Biochemist: What surface does this minibinder cover on its target, a general stress protein from Sphingomonadales?

Structural biologist: It covers a largely hydrophobic face of strands and a neighboring helix, edged by polar loops. The structures and binding changes we discuss all come from computation, not from experiment.

Biochemist: Here is the target: MFMTDTEALKHKFWKALDDSPFVFLQQDSEPGTAVPMTAQLDKDANHAIWFFGRRSSALARGGAVTATFAGKGHEMFARFSGVLSEEPSRERLDQFWGKPVEAWYPQGKQDPELILLRMDLGQAEIWNSDLGFLDTARMLFGFDMLDEAKQEHTETML

And the 64-residue starting binder: MVTLSRPNPDGDDDDPVVYTVSKEDATLEDLLEMVREFFKANGLDPDEEDVESFVLMILMLLAQ

This is the structural model for those sequences.
Amino acid sequence: MFMTDTEALKHKFWKALDDSPFVFLQQDSEPGTAVPMTAQLDKDANHAIWFFGRRSSALARGGAVTATFAGKGHEMFARFSGVLSEEPSRERLDQFWGKPVEAWYPQGKQDPELILLRMDLGQAEIWNSDLGFLDTARMLFGFDMLDEAKQEHTETML
Amino acid sequence: MVTLSRPNPDGDDDDPVVYTVSKEDATLEDLLEMVREFFKANGLDPDEEDVESFVLMILMLLAQ
Repeated sequence: MFMTDTEALKHKFWKALDDSPFVFLQQDSEPGTAVPMTAQLDKDANHAIWFFGRRSSALARGGAVTATFAGKGHEMFARFSGVLSEEPSRERLDQFWGKPVEAWYPQGKQDPELILLRMDLGQAEIWNSDLGFLDTARMLFGFDMLDEAKQEHTETML
Repeated sequence: MVTLSRPNPDGDDDDPVVYTVSKEDATLEDLLEMVREFFKANGLDPDEEDVESFVLMILMLLAQ
């Protein structure tokens, strides 16, 4: 029998996020509203996640945020916190700038609405499950289906 | 209640496309269809696994 290792589960989380980089991002000051965002990742910088956004958006004001993630294959799940702020590095912007992003900014890198946001990561709840879509959905709606599932769970600093 | 929003590609950033979901009002089929519409409105062609992952994220938000 193998014990779940926090570092192994964190590694699986980063891989799952890289494979399907969509999260819902919620400002802690604006409960009840979540925005789907695409995470920009740097494998050498596991303390932060970046997002392209628009300066006119509420997210551009920064502050405490909570992200919600369910990975492709429905096996990896996370809820994690952080602090959102404008990324000052032009080199970071250049690193993440590419074809999918260009479609949202007609004036390119000089678009006045373009902002790169950095989420400095804090606490996370990460878990792994082999339930499949329907059983996971039923569990989240309040049916208890856990007694036959393999689940791994940790709470950690990212 | 969970409110989902996305940038409006045909409008300005002050007019996002907004979806509102409550646990008592939504069925799983309703959520699947709403997410499919959301992806299509953003010019995406998701497979069903992507749609299902989004639905699970919405359910996680509703469960908190």

What happens if we change the binder's methionine 1 to glutamine and methionine 57 to tyrosine?

Structural biologist: That mutant is predicted to be damaging, and it cannot be placed reliably on the target. Binder Met1 only grazes the surface, but Met57, in the second helix, nestles against target Val23, Phe24, Thr68, Phe69 and Ala70. A rigid ring may not fit there, though neither edit is tested alone.

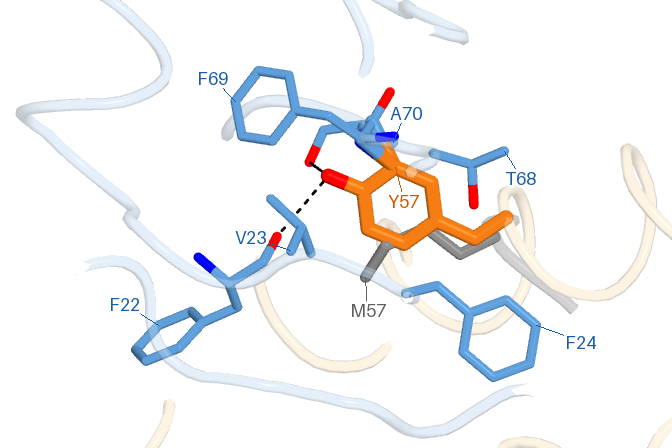
Methionine 57 to tyrosine near target Phe24, Thr68 and Ala70, with the old side chain gray, the new one orange and target residues blue. In every panel, a dashed line is a polar contact in that particular model; the text counts only contacts that most of the models share.

Biochemist: What about glutamate 49 to lysine with glutamate 52 to valine?

Structural biologist: This pair is also predicted to be damaging, with no dependable bound structure. In the starting binder, these second-helix glutamates lie along the target's Lys72 to His74 loop. Reversing a charge beside that lysine could cause repulsion.

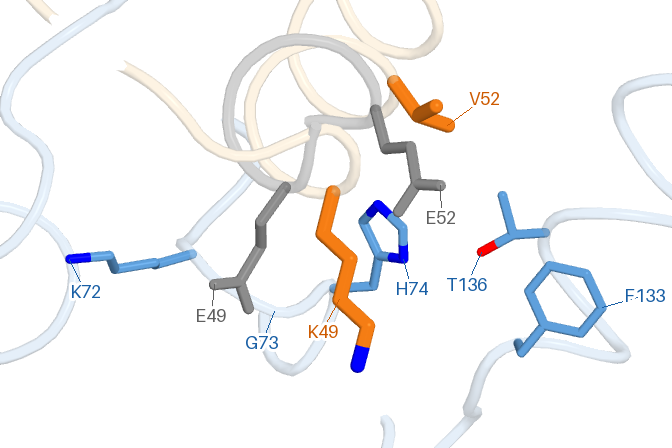
Glutamate 49 to lysine and glutamate 52 to valine, with target Lys72, His74 and Phe133.

Biochemist: And proline 7 to leucine with leucine 28 to glutamine?

Structural biologist: The combination is predicted to be advantageous and becomes the current lead. Binder loop position 7 trades target Trp104 for Pro36 and Met37, while first-helix position 28 keeps target Phe133 but leaves Ala137. The leucine may anchor the loop, although the credit cannot be divided.

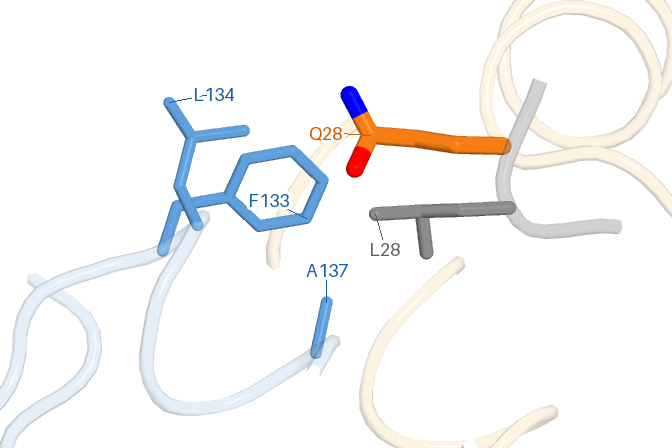
Leucine 28 to glutamine beside target Phe133, Leu134 and Ala137.

Biochemist: On that background, what of phenylalanine 39 to histidine and glutamate 49 to phenylalanine?

Structural biologist: Together they are predicted to be damaging. Binder position 39, in the first helix, loses target Phe22, which the new Phe49 contacts instead. Binder Asp47 and Asp50 also lose their salt bridges to target Lys72, so the replacement ring apparently fails to compensate.

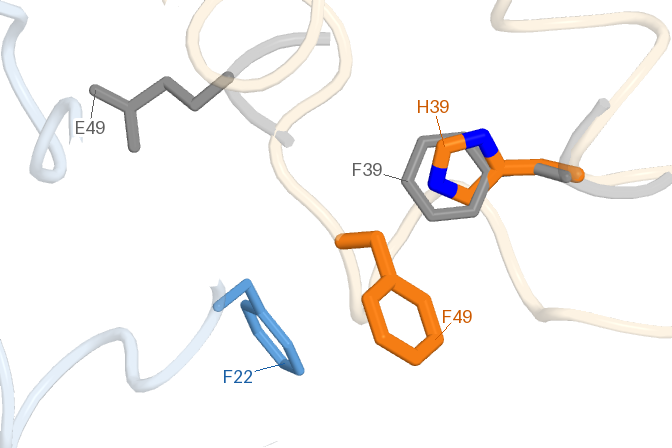
Phenylalanine 39 to histidine and glutamate 49 to phenylalanine near target Phe22, with the old binder overlaid on the new pose.

Biochemist: What does leucine 4 to phenylalanine do?

Structural biologist: This edit is predicted to be advantageous and joins the current lead. Both side chains reach from the binder's first strand to target Phe24 and Pro36, but a broad ring probably covers them better. Nearby, binder Leu7 gains target Phe22, and binder Asn8 hydrogen-bonds to the backbone of target Thr38.

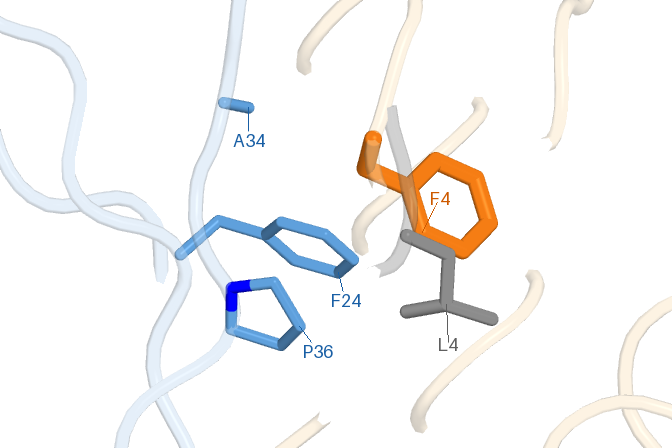
Leucine 4 to phenylalanine with target Phe24, Ala34 and Pro36.

Biochemist: And leucine 7 to valine?

Structural biologist: Here the prediction is damaging. Valine keeps target Pro36 but misses Phe22, and binder Asn8 loses that new hydrogen bond. The position seems to need leucine's reach.

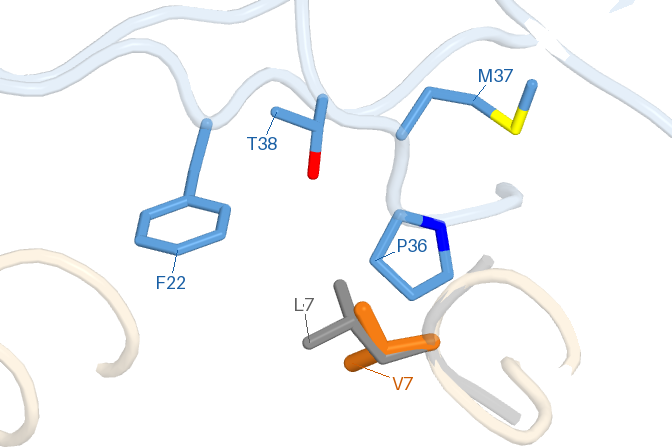
Leucine 7 to valine with target Phe22, Pro36 and Met37.

Biochemist: How about proline 9 to arginine with glycine 11 to proline?

Structural biologist: That mutant is predicted to be highly advantageous and takes over as the current lead. Both binder loop positions previously just brushed the target. Now Arg9 lies against target Arg54, despite their like charges, and Pro11 meets target Thr33. Binder Ser5 and Asp10 gain hydrogen bonds to the backbones of target Ala34 and Ala58, respectively. Moving the proline may reshape the loop favorably, but neither edit is isolated.

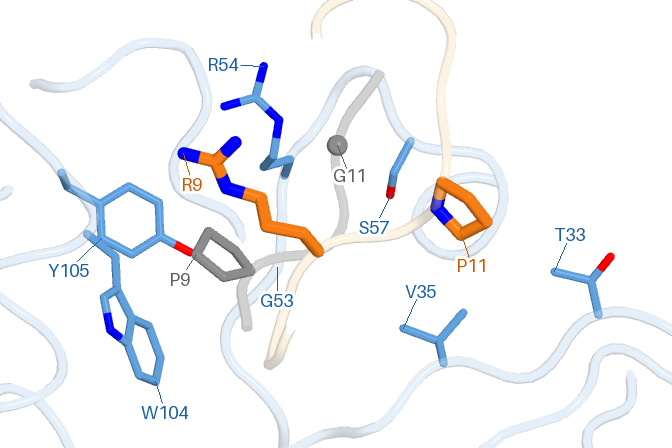
Proline 9 to arginine and glycine 11 to proline, with target Thr33, Arg54 and Ser57.

Biochemist: What follows from asparagine 8 to arginine and lysine 23 to alanine?

Structural biologist: They are predicted to be severely damaging. Binder position 8 keeps target Trp104 but loses its hydrogen bonds to Pro36 and Thr38, and loop position 23 lets go of target Phe141. Arginine may be too bulky for the loop to stay seated.

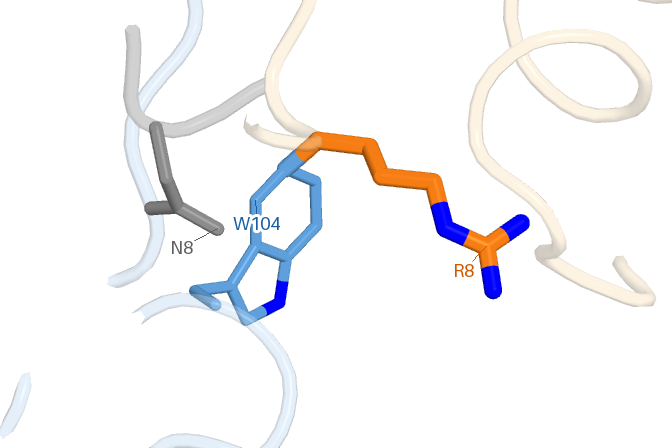
Asparagine 8 to arginine beside target Trp104, with the old binder overlaid on the new pose.

Biochemist: And asparagine 8 to glycine with alanine 63 to asparagine?

Structural biologist: These are predicted to be tolerated, leaving the current lead in place. Glycine loses target Thr38 and Trp104 but preserves the backbone bond to Pro36, which may matter more. Binder Asn63 adds a hydrogen bond to the backbone of target Leu140, possibly offsetting losses that include the strand pairing with target Ala34.

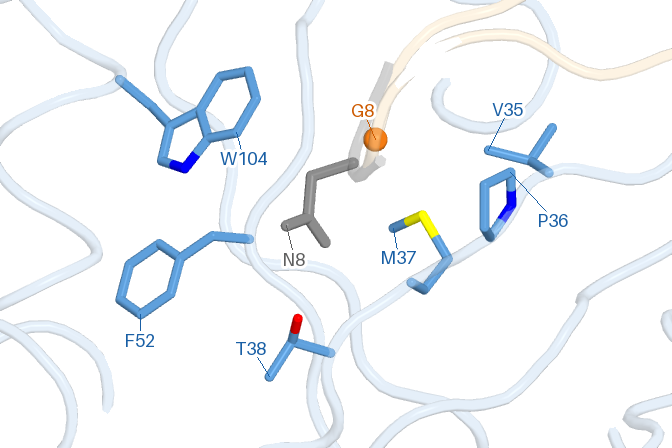
Asparagine 8 to glycine with target Pro36, Thr38 and Trp104.

Biochemist: What about phenylalanine 38 to leucine and aspartate 50 to serine?

Structural biologist: The predicted effect is very damaging, and no reliable pose emerges. Binder Phe38, in the first helix, normally rests on target Pro36, while binder Asp50 pairs with target Lys72. Losing the ring, the charge or both could be responsible.

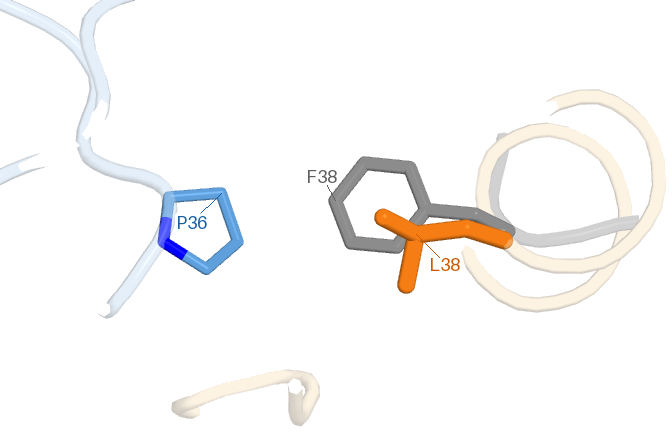
Phenylalanine 38 to leucine beside target Pro36.

Biochemist: And glutamate 49 to isoleucine with methionine 60 to tryptophan?

Structural biologist: This mutant too is predicted to be severely damaging, with its placement uncertain. Binder Met60 fits among target Thr68, Phe69, Phe77, Trp127 and Leu140, where tryptophan may be too large. Removing the binder's acid beside target Lys72 could also contribute.

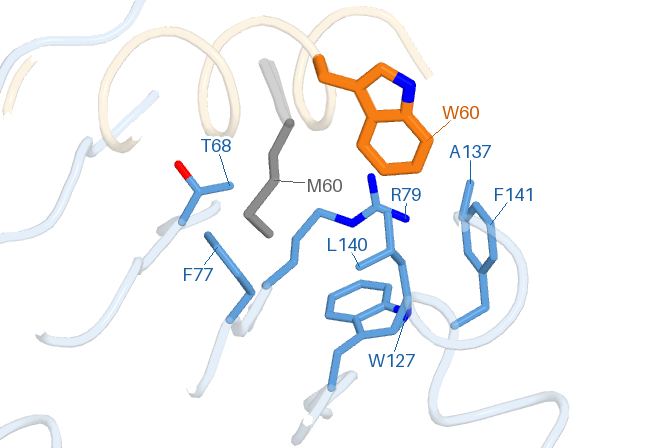
Methionine 60 to tryptophan with target Phe77, Trp127 and Leu140.

Biochemist: How do aspartate 14 to lysine and leucine 32 to serine fare?

Structural biologist: They are predicted to be tolerated, without displacing the current lead. Binder Asp14 only skims target Arg54, binder Leu32 touches target Phe133, and neither replacement holds a contact. Both interactions appear peripheral.

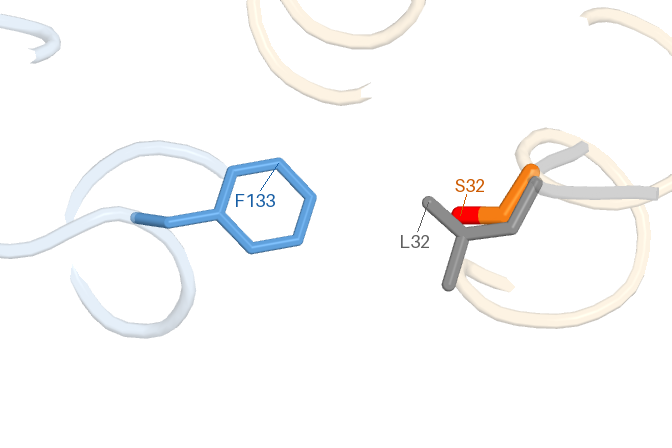
Leucine 32 to serine near target Phe133.

Biochemist: And leucine 59 to isoleucine?

Structural biologist: The prediction is neutral, so leucine stays. Either side chain reaches from the binder's second helix to target Ala137, Leu140 and Phe141, suggesting that hydrophobic bulk matters more than branching.

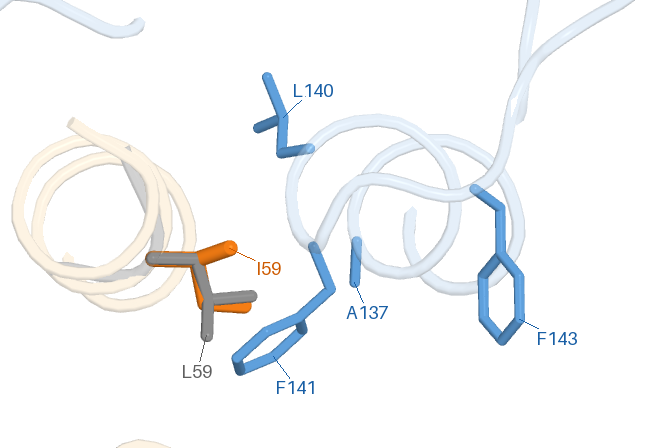
Leucine 59 to isoleucine with target Ala137, Leu140 and Phe141.

Biochemist: What of alanine 26 to isoleucine with methionine 60 to aspartate?

Structural biologist: That pairing is predicted to be highly damaging. Binder position 26 makes no lasting contact either way. Binder Asp60 gains a hydrogen bond to target Thr68 and a salt bridge to Arg79, but loses Phe69 and Trp127. Burying a charge in this oily pocket probably costs more than those bonds repay.

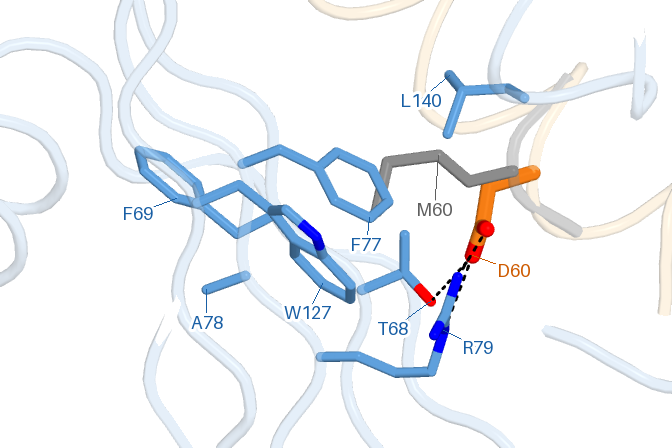
Methionine 60 to aspartate with target Thr68, Arg79 and Trp127.

Biochemist: And serine 53 to threonine?

Structural biologist: It is predicted to be tolerated, and is not carried forward. This second-helix position swaps a hydrogen bond to the backbone of target Gly71 for packing against Ala70 and Gly71, apparently an even trade.

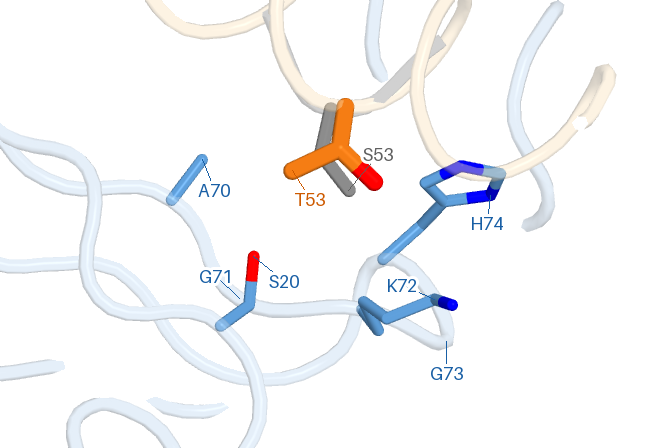
Serine 53 to threonine with target Ala70 and Gly71.

Biochemist: What about serine 5 to threonine with aspartate 14 to asparagine?

Structural biologist: The two are predicted to be damaging. Binder positions 3 and 5 lose their backbone pairing with target Ala34, and Asn14 holds no contact. Since position 14 accepts lysine, I suspect the threonine. Yet the glycine 8 mutant loses the same pairing without a net cost, so contacts explain this only partly.

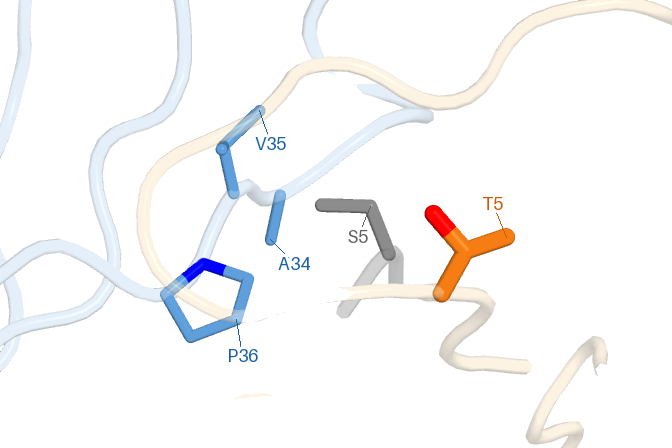
Serine 5 to threonine with target Ala34, Val35 and Pro36.

Biochemist: Which design is best overall?

Structural biologist: The one with Phe4, Leu7, Arg9, Pro11 and Gln28, which is predicted to bind far better than the start: MVTFSRLNRDPDDDDPVVYTVSKEDATQEDLLEMVREFFKANGLDPDEEDVESFVLMILMLLAQ

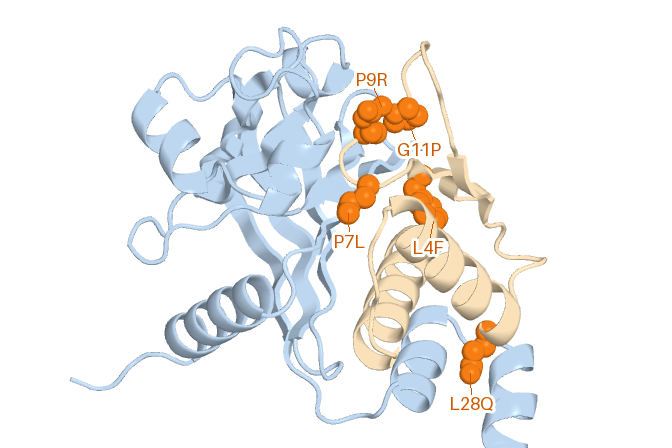
The final complex, with the target pale blue, the binder pale orange and the changed side chains as orange spheres.

Biochemist: So what does this target want from a binder?

Structural biologist: The predictions favor a hydrophobic helix face, with binder Phe54, Leu56, Met57, Leu59 and Met60 covering the target's strands and helix. Beside it, they favor an aromatic ring at binder position 4 and leucine's reach at 7, over target Phe22, Phe24 and Pro36. Binder Arg9 and Pro11 are favored as a pair, in a loop that hydrogen-bonds to the target's backbone.

With less certainty, because those edits come in pairs, they favor keeping binder Ser5, Phe38, Phe39 and the acids around target Lys72. They argue against large rings at binder positions 57 and 60, a charge at 60 and arginine at 8, while positions 14, 32, 53 and 59 leave some freedom.